# Side-chain replacements in a nanobody designed against HigB-1

The target is the plasmid maintenance system killer protein, toxin HigB-1, from *Neisseria zoodegmatis*.

Target sequence: MIKSFKHKGLAIFFETGNKAGIQANHAEKLKLQLSALNRATSPRDVNAPGWQLHQLSGNLKDHWSIKVNGNWRITFRFNGNDVEVVDYQDYH

Starting nanobody, numbered sequentially along the chain: EVQLVESGGGLVQAGGSLRLFCAASGFTVSSYAMAWLRQAPGKRREWVALITNYGRIYYADSVKDRFTISRDNAKNTVSLQMNSLKPEDTAIYFCARTSLFSQPLWGQGTQVTVSS

Here is the predicted structure of the unmutated complex.
């Protein structure tokens, strides 16, 4: 289950459906990706076609990334069966 | 039947404090994300404070450090402590059970009026 967010707007979207803190045209894909993350117990559970799952490097080597749209990605880490520090950023 | 009933609204001077209460029946507040929202005249309803089922708390920037959401599981209530109130905090305040994946449950709201 998702237990924490780094991105406040995404957290509010996940908990309430309020889109004000996200890119509105990402809402349907974010809903699918957040649903999958909330059910996931390992990174492979979010290895869907087109999501381009990969592990980050350096200070974030225990973090994973999936593609939303364009340059936008969700990043996160696992703590056991839980997903933590979910972030949502434009990676130009 | 599931219901949310807000109370504690009223008239208060700017700089004052007020505490709102939300009583839930028909479900357990600790099993859900619970929120306070507000609607000022002529404006859309906006979220103010949120407590998740696992106890994480979020505030809108406009109320951060002035408002405190809390949950009393024994009484099955959610509260909003509002300090340092400003005229722009004037609104109808709603308690809600929220979800991205299902329709929210709303109370009828309680009026808060902050005079200068």
């Amino acid at each position: 289950m998702i237990k924490s967010f780094k991105h406040k707007g995404l957290a509010i979207f996940f908990e309430t459906g309020n889109k004000a803190g996200i890119q509105a045209n990402h809402a349907e894909k974010l809903k699918l990706q957040l649903s999958a993350l909330n059910r996931a117990t390992s990174p492979r559970d979010v290895n869907a076609p087109g999501w381009q799952l990969h592990q980050l490097s350096g200070n974030l080597k225990d973090h994973w990334s999936i593609k939303v749209n364009g340059n936008w990605r969700i990043t996160f880490r696992f703590n056991g069966n839980d997903v933590e520090v979910v972030d949502y950023q434009d990676y130009h | 039947e599931v219901q949310l009933v807000e109370s504690g609204g009223g008239l208060v001077q700017a700089g004052g404090s007020l505490r709102l209460f939300c009583a839930a029946s028909g479900f357990t507040v600790s099993s859900y994300a619970m929120a306070w929202l507000r609607q000022a005249p002529g404006k859309r309803r906006e979220w103010v404070a949120l407590i998740t089922n696992y106890g994480r708390i979020y505030y809108a920037d406009s109320v951060k450090d002035r408002f405190t959401i809390s949950r009393d599981n024994a009484k099955n209530t959610v509260s909003l402590q509002m300090n340092s109130l400003k005229p722009e905090d004037t609104a109808i305040y709603f308690c809600a059970r929220t979800s991205l994946f299902s329709q929210p449950l709303w109370g009828q709201g309680t009026q808060v009026t902050v005079s200068s």

All structures and binding outcomes described here are computed, not measured.

## 1. p.Ser99Gly

Ser99, in the binder's CDR3 loop, shares a backbone-to-backbone hydrogen bond with target Glu15. With glycine here, the candidate ranks worse than the starting design, which remains the baseline.

The bond survives, and binder Leu100 and Phe101 gain contacts with target Phe14 and Leu34, respectively, while binder Thr98 loses touch with target Thr16. Glycine's flexibility may make the loop costlier to order.

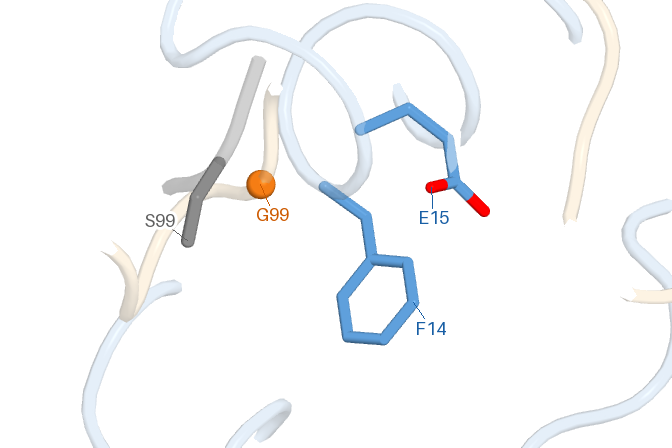
The p.Ser99Gly site beside target Phe14 and Glu15, with the old side chain in gray, the new residue in orange and target residues in blue. The close-ups each come from a single predicted structure, whose polar contacts are dashed; the text goes by what most predictions agree on, which may be fewer bonds.

## 2. p.Asn53Lys

Binder Asn53, in CDR2, has no steady contact with the target. Lysine is predicted to bind better and enters the baseline.

Lys53 only grazes target Met1, and neighboring binder Tyr54 loses its hydrogen bond to target Glu15. These contacts do not explain the gain.

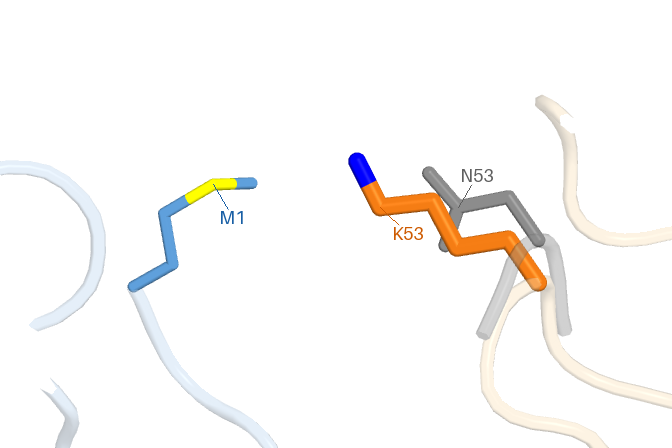
The p.Asn53Lys replacement with target Met1.

## 3. p.Tyr59Phe

This replacement removes the hydroxyl from CDR2 residue Tyr59, whose backbone hydrogen-bonds to target Lys8. The candidate ranks about the same, so tyrosine stays. Phe59 makes the same bond, which suggests that the hydroxyl contributes little.

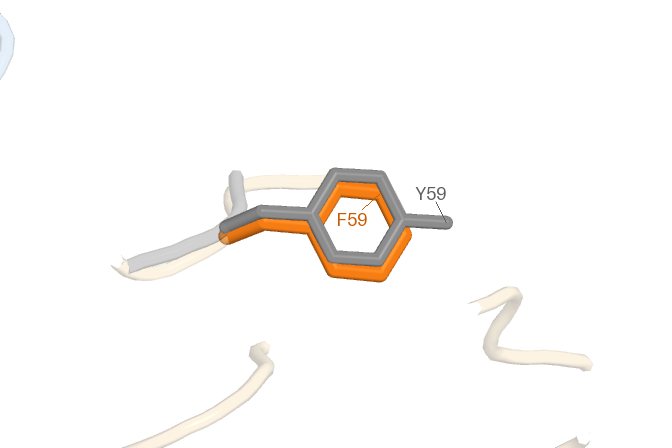
The p.Tyr59Phe site, with no target residue near enough to draw.

## 4. p.Tyr54Leu + p.Ser99Asn + p.Leu100Ala + p.Phe101Leu

In the baseline, binder Tyr54 rests against target Lys3, and binder Ser99 bonds to the backbone of target Glu15. Further along CDR3, Leu100 contacts target Phe13, Phe14 and Lys31, while Phe101 meets target Phe14, Lys31 and Ser35. The calculation strongly disfavors the combination, which is dropped.

The model cannot place this nanobody reliably. Shrinking Leu100 and Phe101 plausibly removes hydrophobic packing against the target's helices, but no single replacement can be blamed.

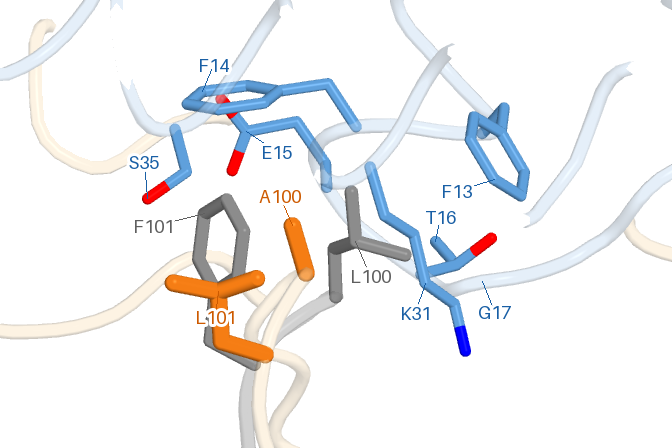
The p.Leu100Ala and p.Phe101Leu replacements near target Phe13, Phe14, Lys31 and Ser35.

## 5. p.Leu50Phe

Leu50, in CDR2, lies against target Glu15 and Thr16. By the model, phenylalanine makes the nanobody far less likely to bind, and leucine is retained.

No dependable arrangement of the complex emerges. Both residues are hydrophobic, so the likely difficulty is fitting a larger, rigid ring into leucine's space.

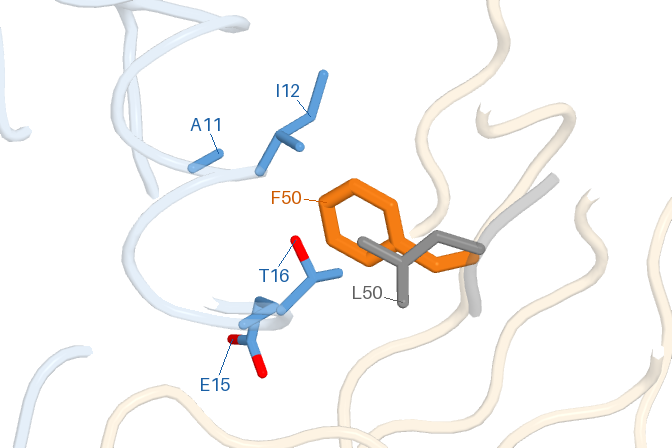
The p.Leu50Phe site with target Ala11, Ile12, Glu15 and Thr16.

## 6. p.Ala33Thr

Ala33, in CDR1, touches target Glu15. The threonine candidate is expected to be a stronger binder and becomes the baseline.

Thr33 keeps that contact and adds a hydrogen bond to Glu15. Binder Leu50 shifts from target Thr16 to Ile12, and binder Leu100 gains a backbone hydrogen bond with target Phe14. A small hydroxyl-bearing side chain probably helps by giving the glutamate a polar partner.

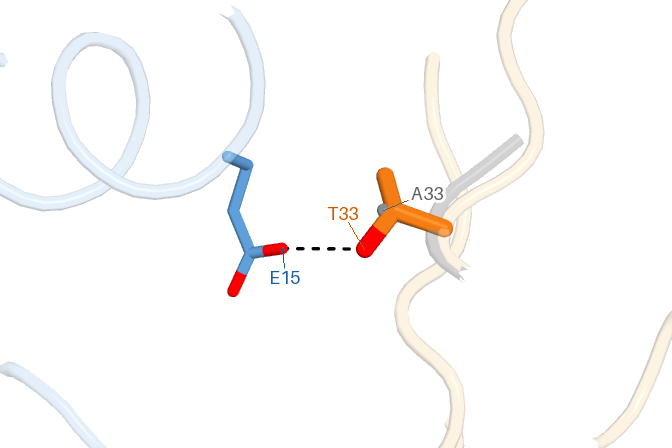
The p.Ala33Thr replacement beside target Glu15.

## 7. p.Thr28Pro + p.Tyr32His + p.Tyr54Phe + p.Arg56Asn

Thr28 and Tyr32 in CDR1 make no lasting target contact, whereas Tyr54 and Arg56 in CDR2 touch target Lys3 and Ser4, respectively. This candidate ranks better, and all four replacements are carried forward.

Pro28 and His32 likewise lack steady contacts. Phe54 lies against target Met1 as well as Lys3, and Asn56 hydrogen-bonds to the backbone of that lysine. A closer fit to the target's N-terminal loop could explain the gain, although the individual contributions are not separated.

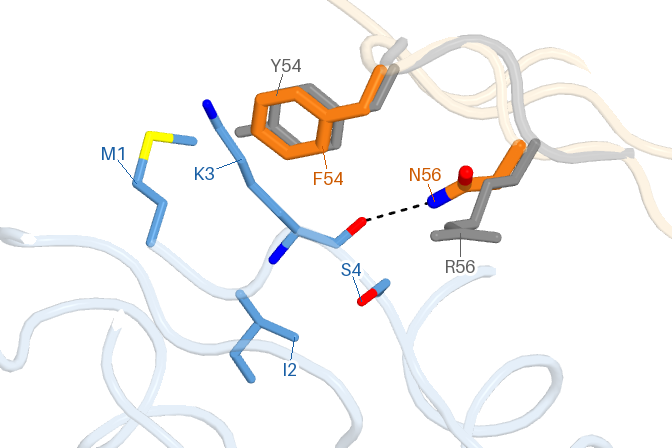
The p.Tyr54Phe and p.Arg56Asn replacements along target Met1, Ile2, Lys3 and Ser4.

## 8. p.Phe54Ser

Serine takes the place of binder Phe54, which covers target Met1 and Lys3. Predicted binding is worse, so the baseline keeps phenylalanine.

Ser54 makes only marginal contact with Lys3. It is probably too short and polar to substitute for a ring lying against methionine and the aliphatic part of lysine.

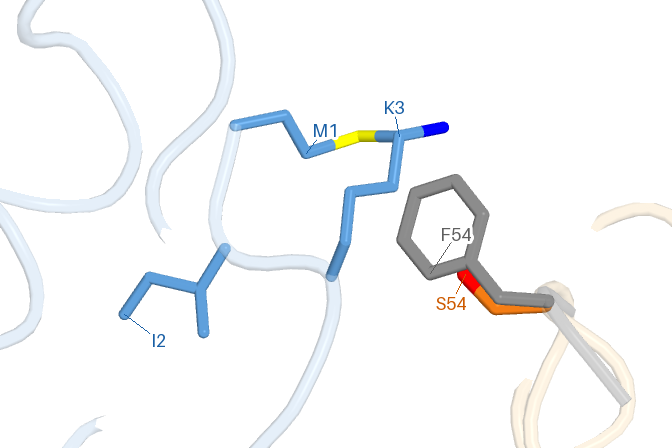
The p.Phe54Ser site with target Met1, Ile2 and Lys3.

## 9. p.Thr33Lys + p.Leu50Ala + p.Tyr58Phe + p.Leu100Ile

Binder Thr33 hydrogen-bonds to target Glu15, Leu50 contacts target Ile12 and Glu15, and Tyr58 in CDR2 contacts target Ala11 and Ile12. Binder Leu100 sits against target Phe13, Phe14 and Lys31. The candidate ranks far worse and is set aside.

Its position on the target is uncertain. Lysine could in principle pair with glutamate, but its length may crowd the site, and alanine may leave a cavity. Neither effect is isolated here.

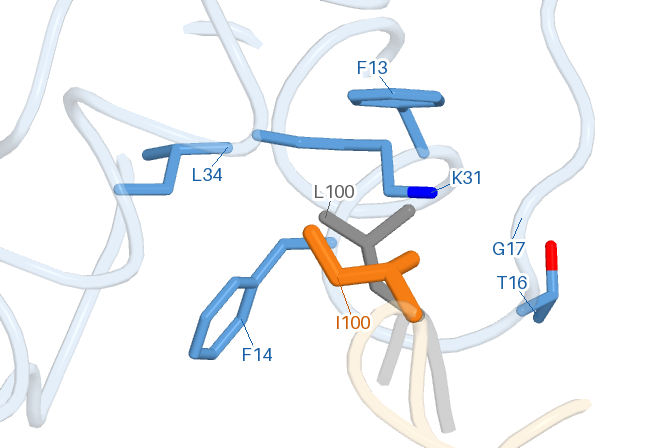
The p.Leu100Ile replacement near target Phe13, Phe14, Lys31 and Leu34.

## 10. p.Tyr58Lys + p.Thr98Tyr + p.Leu100Lys + p.Phe101Trp

Binder Tyr58 leans on target Ala11 and Ile12, while Thr98 in CDR3 bonds to the backbone of target Glu15 and touches Thr16. Binder Leu100 and Phe101 both meet target Phe14 and Lys31. A much weaker binder is expected, and the baseline stands.

The prediction yields no trustworthy binding geometry. The lysines bring charge to largely nonpolar contacts, and the larger aromatics may not fit; any of these could contribute.

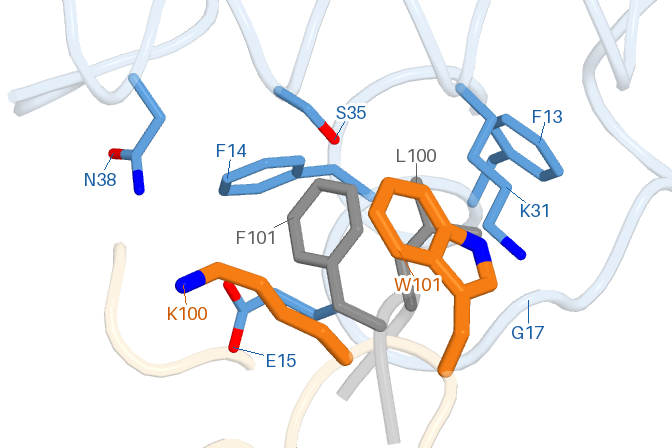
The p.Leu100Lys and p.Phe101Trp replacements with target Phe13, Phe14, Lys31, Ser35 and Asn38.

## 11. p.Phe54Gln + p.Asn56Asp + p.Tyr59Trp + p.Phe101Gln

Binder Phe54 and Asn56 engage the target loop around Lys3, the backbone of binder Tyr59 bonds to target Lys8, and binder Phe101 contacts target Phe14, Lys31 and Ser35. This set is heavily disfavored by the calculation and is not adopted.

Gln54 and Asp56 merely brush the loop, while Trp59 preserves the backbone bond. Gln101 hydrogen-bonds to Ser35 but lacks the ring's packing, and binder Ser99 and Leu100 lose their backbone bonds to the target. Loosening both CDR2 and CDR3 probably accounts for the size of the loss.

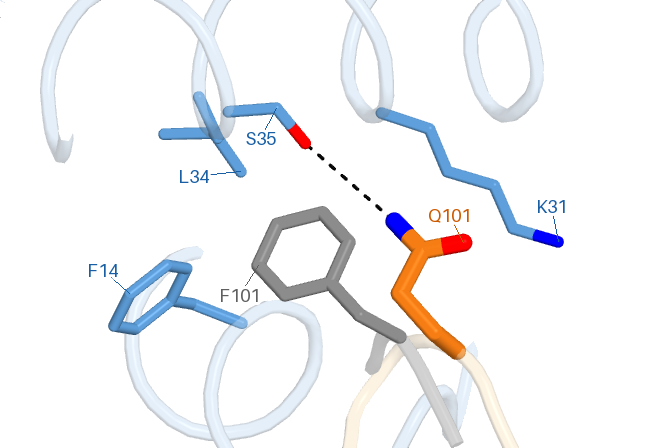
The p.Phe101Gln site among target Phe14, Lys31, Leu34 and Ser35.

## 12. p.Thr33Ala

Binder Thr33, hydrogen-bonded to target Glu15, reverts to its starting identity. The reversion ranks worse, so threonine remains.

Ala33 touches Glu15 without bonding to it. Binder Leu50 regains contact with target Thr16, and binder Leu100 loses its backbone bond with target Phe14. This largely mirrors candidate 6, supporting the inference that threonine helps both locally and in seating CDR3.

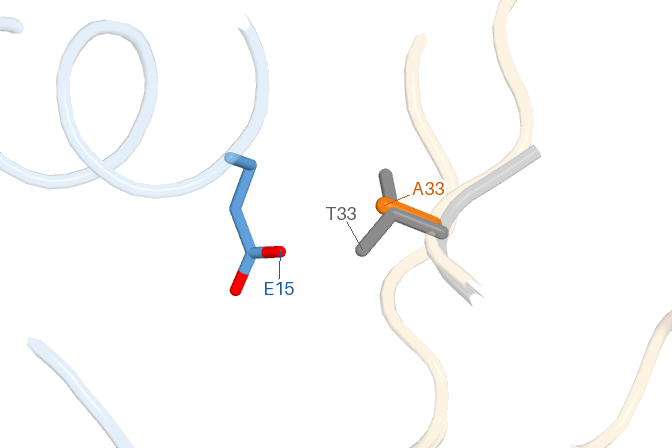
The p.Thr33Ala replacement next to target Glu15.

## 13. p.Thr52Asn

Thr52, in CDR2, also rests against target Glu15. Asparagine is predicted to bind about equally well, and the baseline is unchanged.

Asn52 keeps the contact and adds a hydrogen bond to Glu15. The new bond may only repay the cost of removing water from the amide.

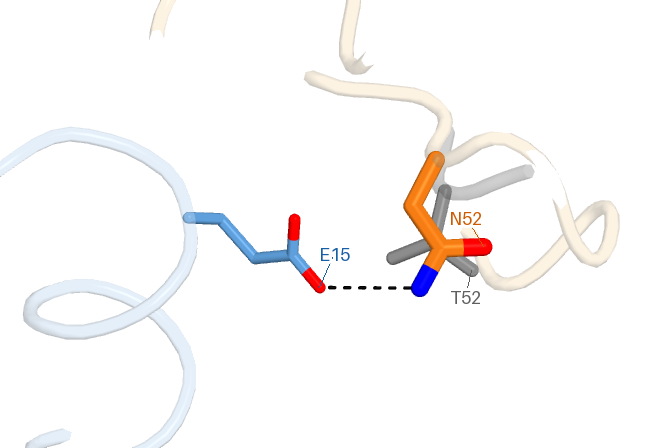
The p.Thr52Asn site with target Glu15.

## 14. p.Phe54Val + p.Tyr58Leu + p.Leu100Ser + p.Phe101Leu

Smaller residues replace binder Phe54 (against target Met1 and Lys3), Tyr58 (against target Ala11 and Ile12), and Leu100 and Phe101 (around target Phe14 and Lys31). The model finds this candidate much less likely to bind, and it is discarded.

No well-defined complex is predicted. Three of the new residues are still hydrophobic, so size and shape may matter too, though the polar Ser100 could also be responsible.

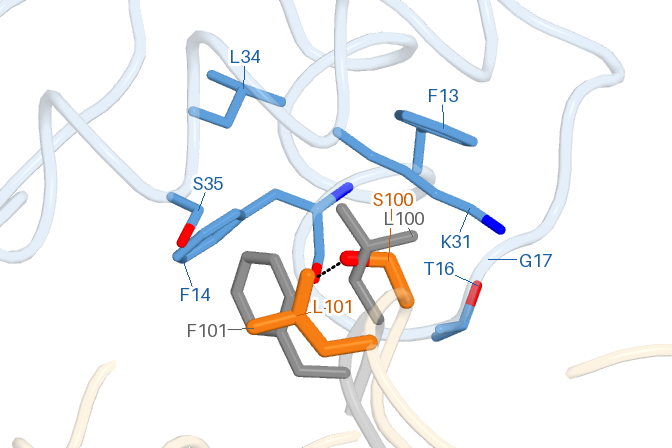
The p.Leu100Ser and p.Phe101Leu replacements near target Phe13, Phe14, Lys31, Leu34 and Ser35.

## 15. p.Ser99Asn

Binder Ser99, whose backbone pairs with that of target Glu15, now changes to asparagine alone. The calculation disfavors it, and serine is kept.

The backbone bond persists, so the contacts offer no explanation. Since glycine also ranks worse, serine may best suit the shape of this loop among the three.

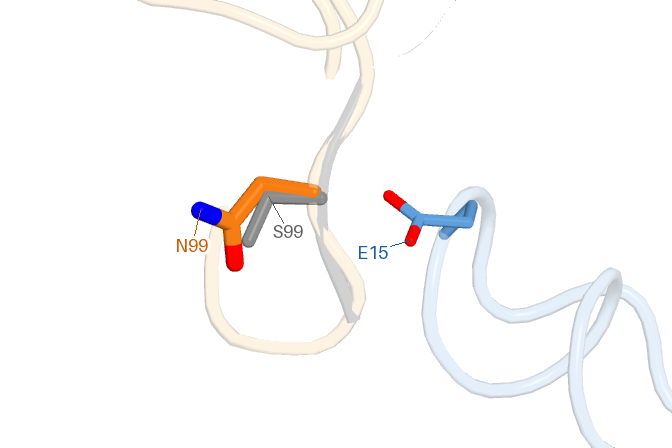
The p.Ser99Asn replacement beside target Glu15.

## 16. p.Ser30Asn

Ser30, in CDR1, has no persistent partner on the target. The ranking is essentially unchanged, and the replacement is not retained. Asn30 finds no partner either, consistent with a position outside the interface.

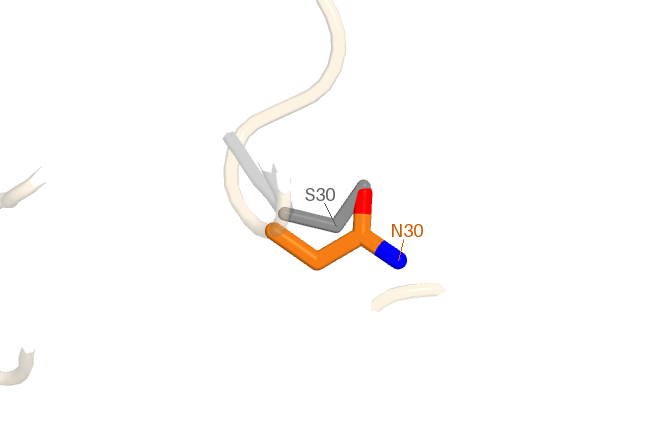
The p.Ser30Asn site, with no target residue close enough to show.

## 17. p.Phe101Arg

The ring of binder Phe101 lies against target Phe14, Lys31 and Ser35. Arginine is expected to give a weaker binder, leaving the baseline as it is.

Like glutamine in candidate 11, Arg101 hydrogen-bonds to Ser35 but loses the packing. That bond apparently cannot replace the ring's nonpolar contact, and a positive charge near Lys31 may add to the cost.

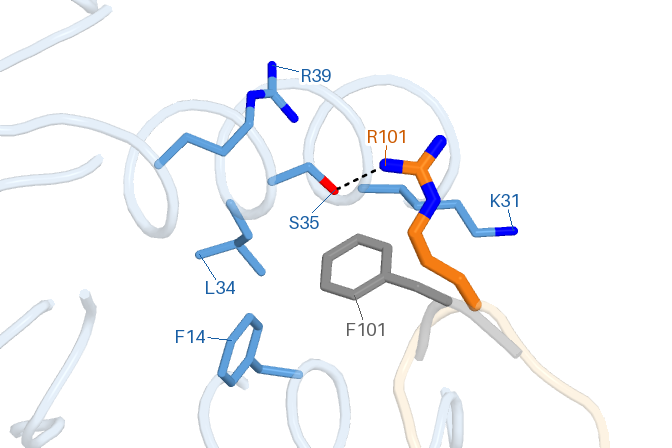
The p.Phe101Arg replacement with target Phe14, Lys31, Leu34, Ser35 and Arg39.

## 18. p.Tyr59Glu

An acidic residue replaces binder Tyr59, which bonds through its backbone to target Lys8. The candidate is about as likely to bind, by the model, and tyrosine stays.

Glu59 keeps the bond, as phenylalanine and tryptophan do, and forms no salt bridge. This position seems to act through its main chain.

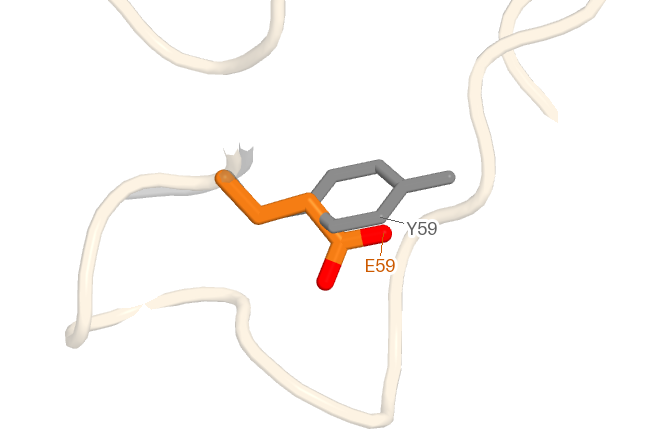
The p.Tyr59Glu site, with no target residue within drawing range.

## 19. p.Leu50Glu

In the baseline, binder Leu50 contacts target Ile12 and Glu15. The glutamate candidate is predicted to bind far worse and is rejected.

The model cannot settle on a placement for it. Burying a carboxylate beside nonpolar Ile12 and acidic Glu15 is probably costly. Together with candidate 5, this suggests that the site selects for both shape and hydrophobicity.

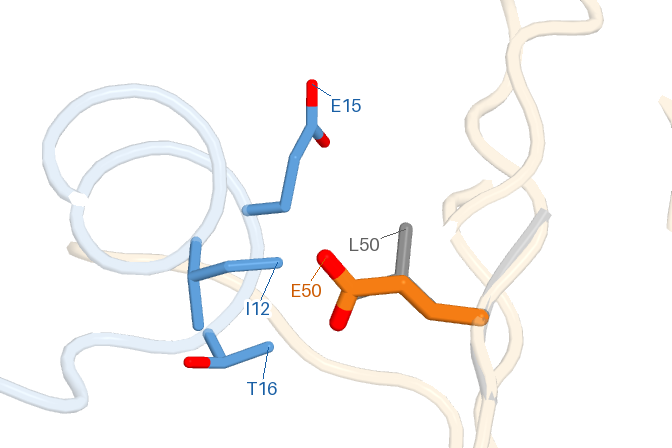
The p.Leu50Glu variant laid onto the baseline's pose, with target Ile12, Glu15 and Thr16.

## The final design and what the target favors

The best design overall is candidate 7, which carries p.Thr28Pro + p.Tyr32His + p.Ala33Thr + p.Asn53Lys + p.Tyr54Phe + p.Arg56Asn. It ranks far better than the starting nanobody, and its interface is predicted with confidence.

Final sequence: EVQLVESGGGLVQAGGSLRLFCAASGFPVSSHTMAWLRQAPGKRREWVALITKFGNIYYADSVKDRFTISRDNAKNTVSLQMNSLKPEDTAIYFCARTSLFSQPLWGQGTQVTVSS

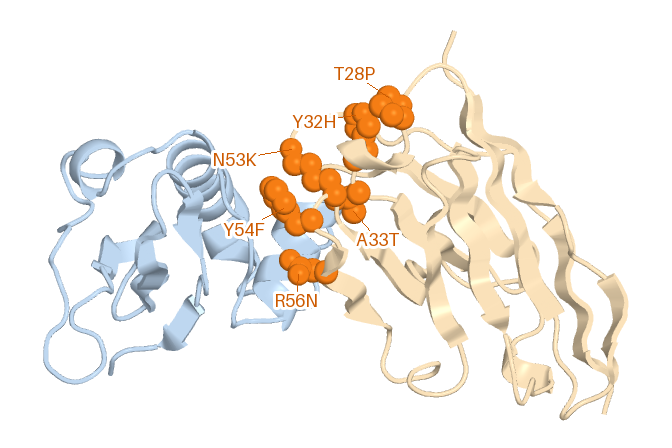
The whole final complex, with the target in pale blue, the binder in pale orange and side chains that differ from the start as orange spheres.

The predictions favor a binder that surrounds target Glu15 with compact side chains. Threonine is preferred to alanine at binder position 33, threonine or asparagine serves at 52, and serine is preferred to glycine or asparagine at 99. Position 50 favors leucine, with phenylalanine and glutamate each strongly disfavored. Binder Thr98, Ser99 and Leu100 hydrogen-bond to the target backbone at Phe14 and Glu15.

On either side, the model favors substantial hydrophobic residues: binder Phe54 against target Met1 and Lys3, and binder Leu100 and Phe101 around target Phe14 and Lys31. Binder Tyr58 covers target Ala11 and Ile12, and binder Asn56 bonds to the backbone of target Lys3. Preferences at 56, 58, 98 and 100 are less certain, because these positions change only in combinations. Framework Trp47 contacts target Lys8 and Ile12, and framework Asp61 forms a salt bridge with that lysine, but neither is varied.

Binder Lys53 is favored without a clear structural reason, while positions 30 and 59 tolerate the single replacements tried. The predictions argue against adding bulk or negative charge at 50, altering several packing residues at once, or trading the rings at 54 and 101 for polar side chains, even where a new hydrogen bond results.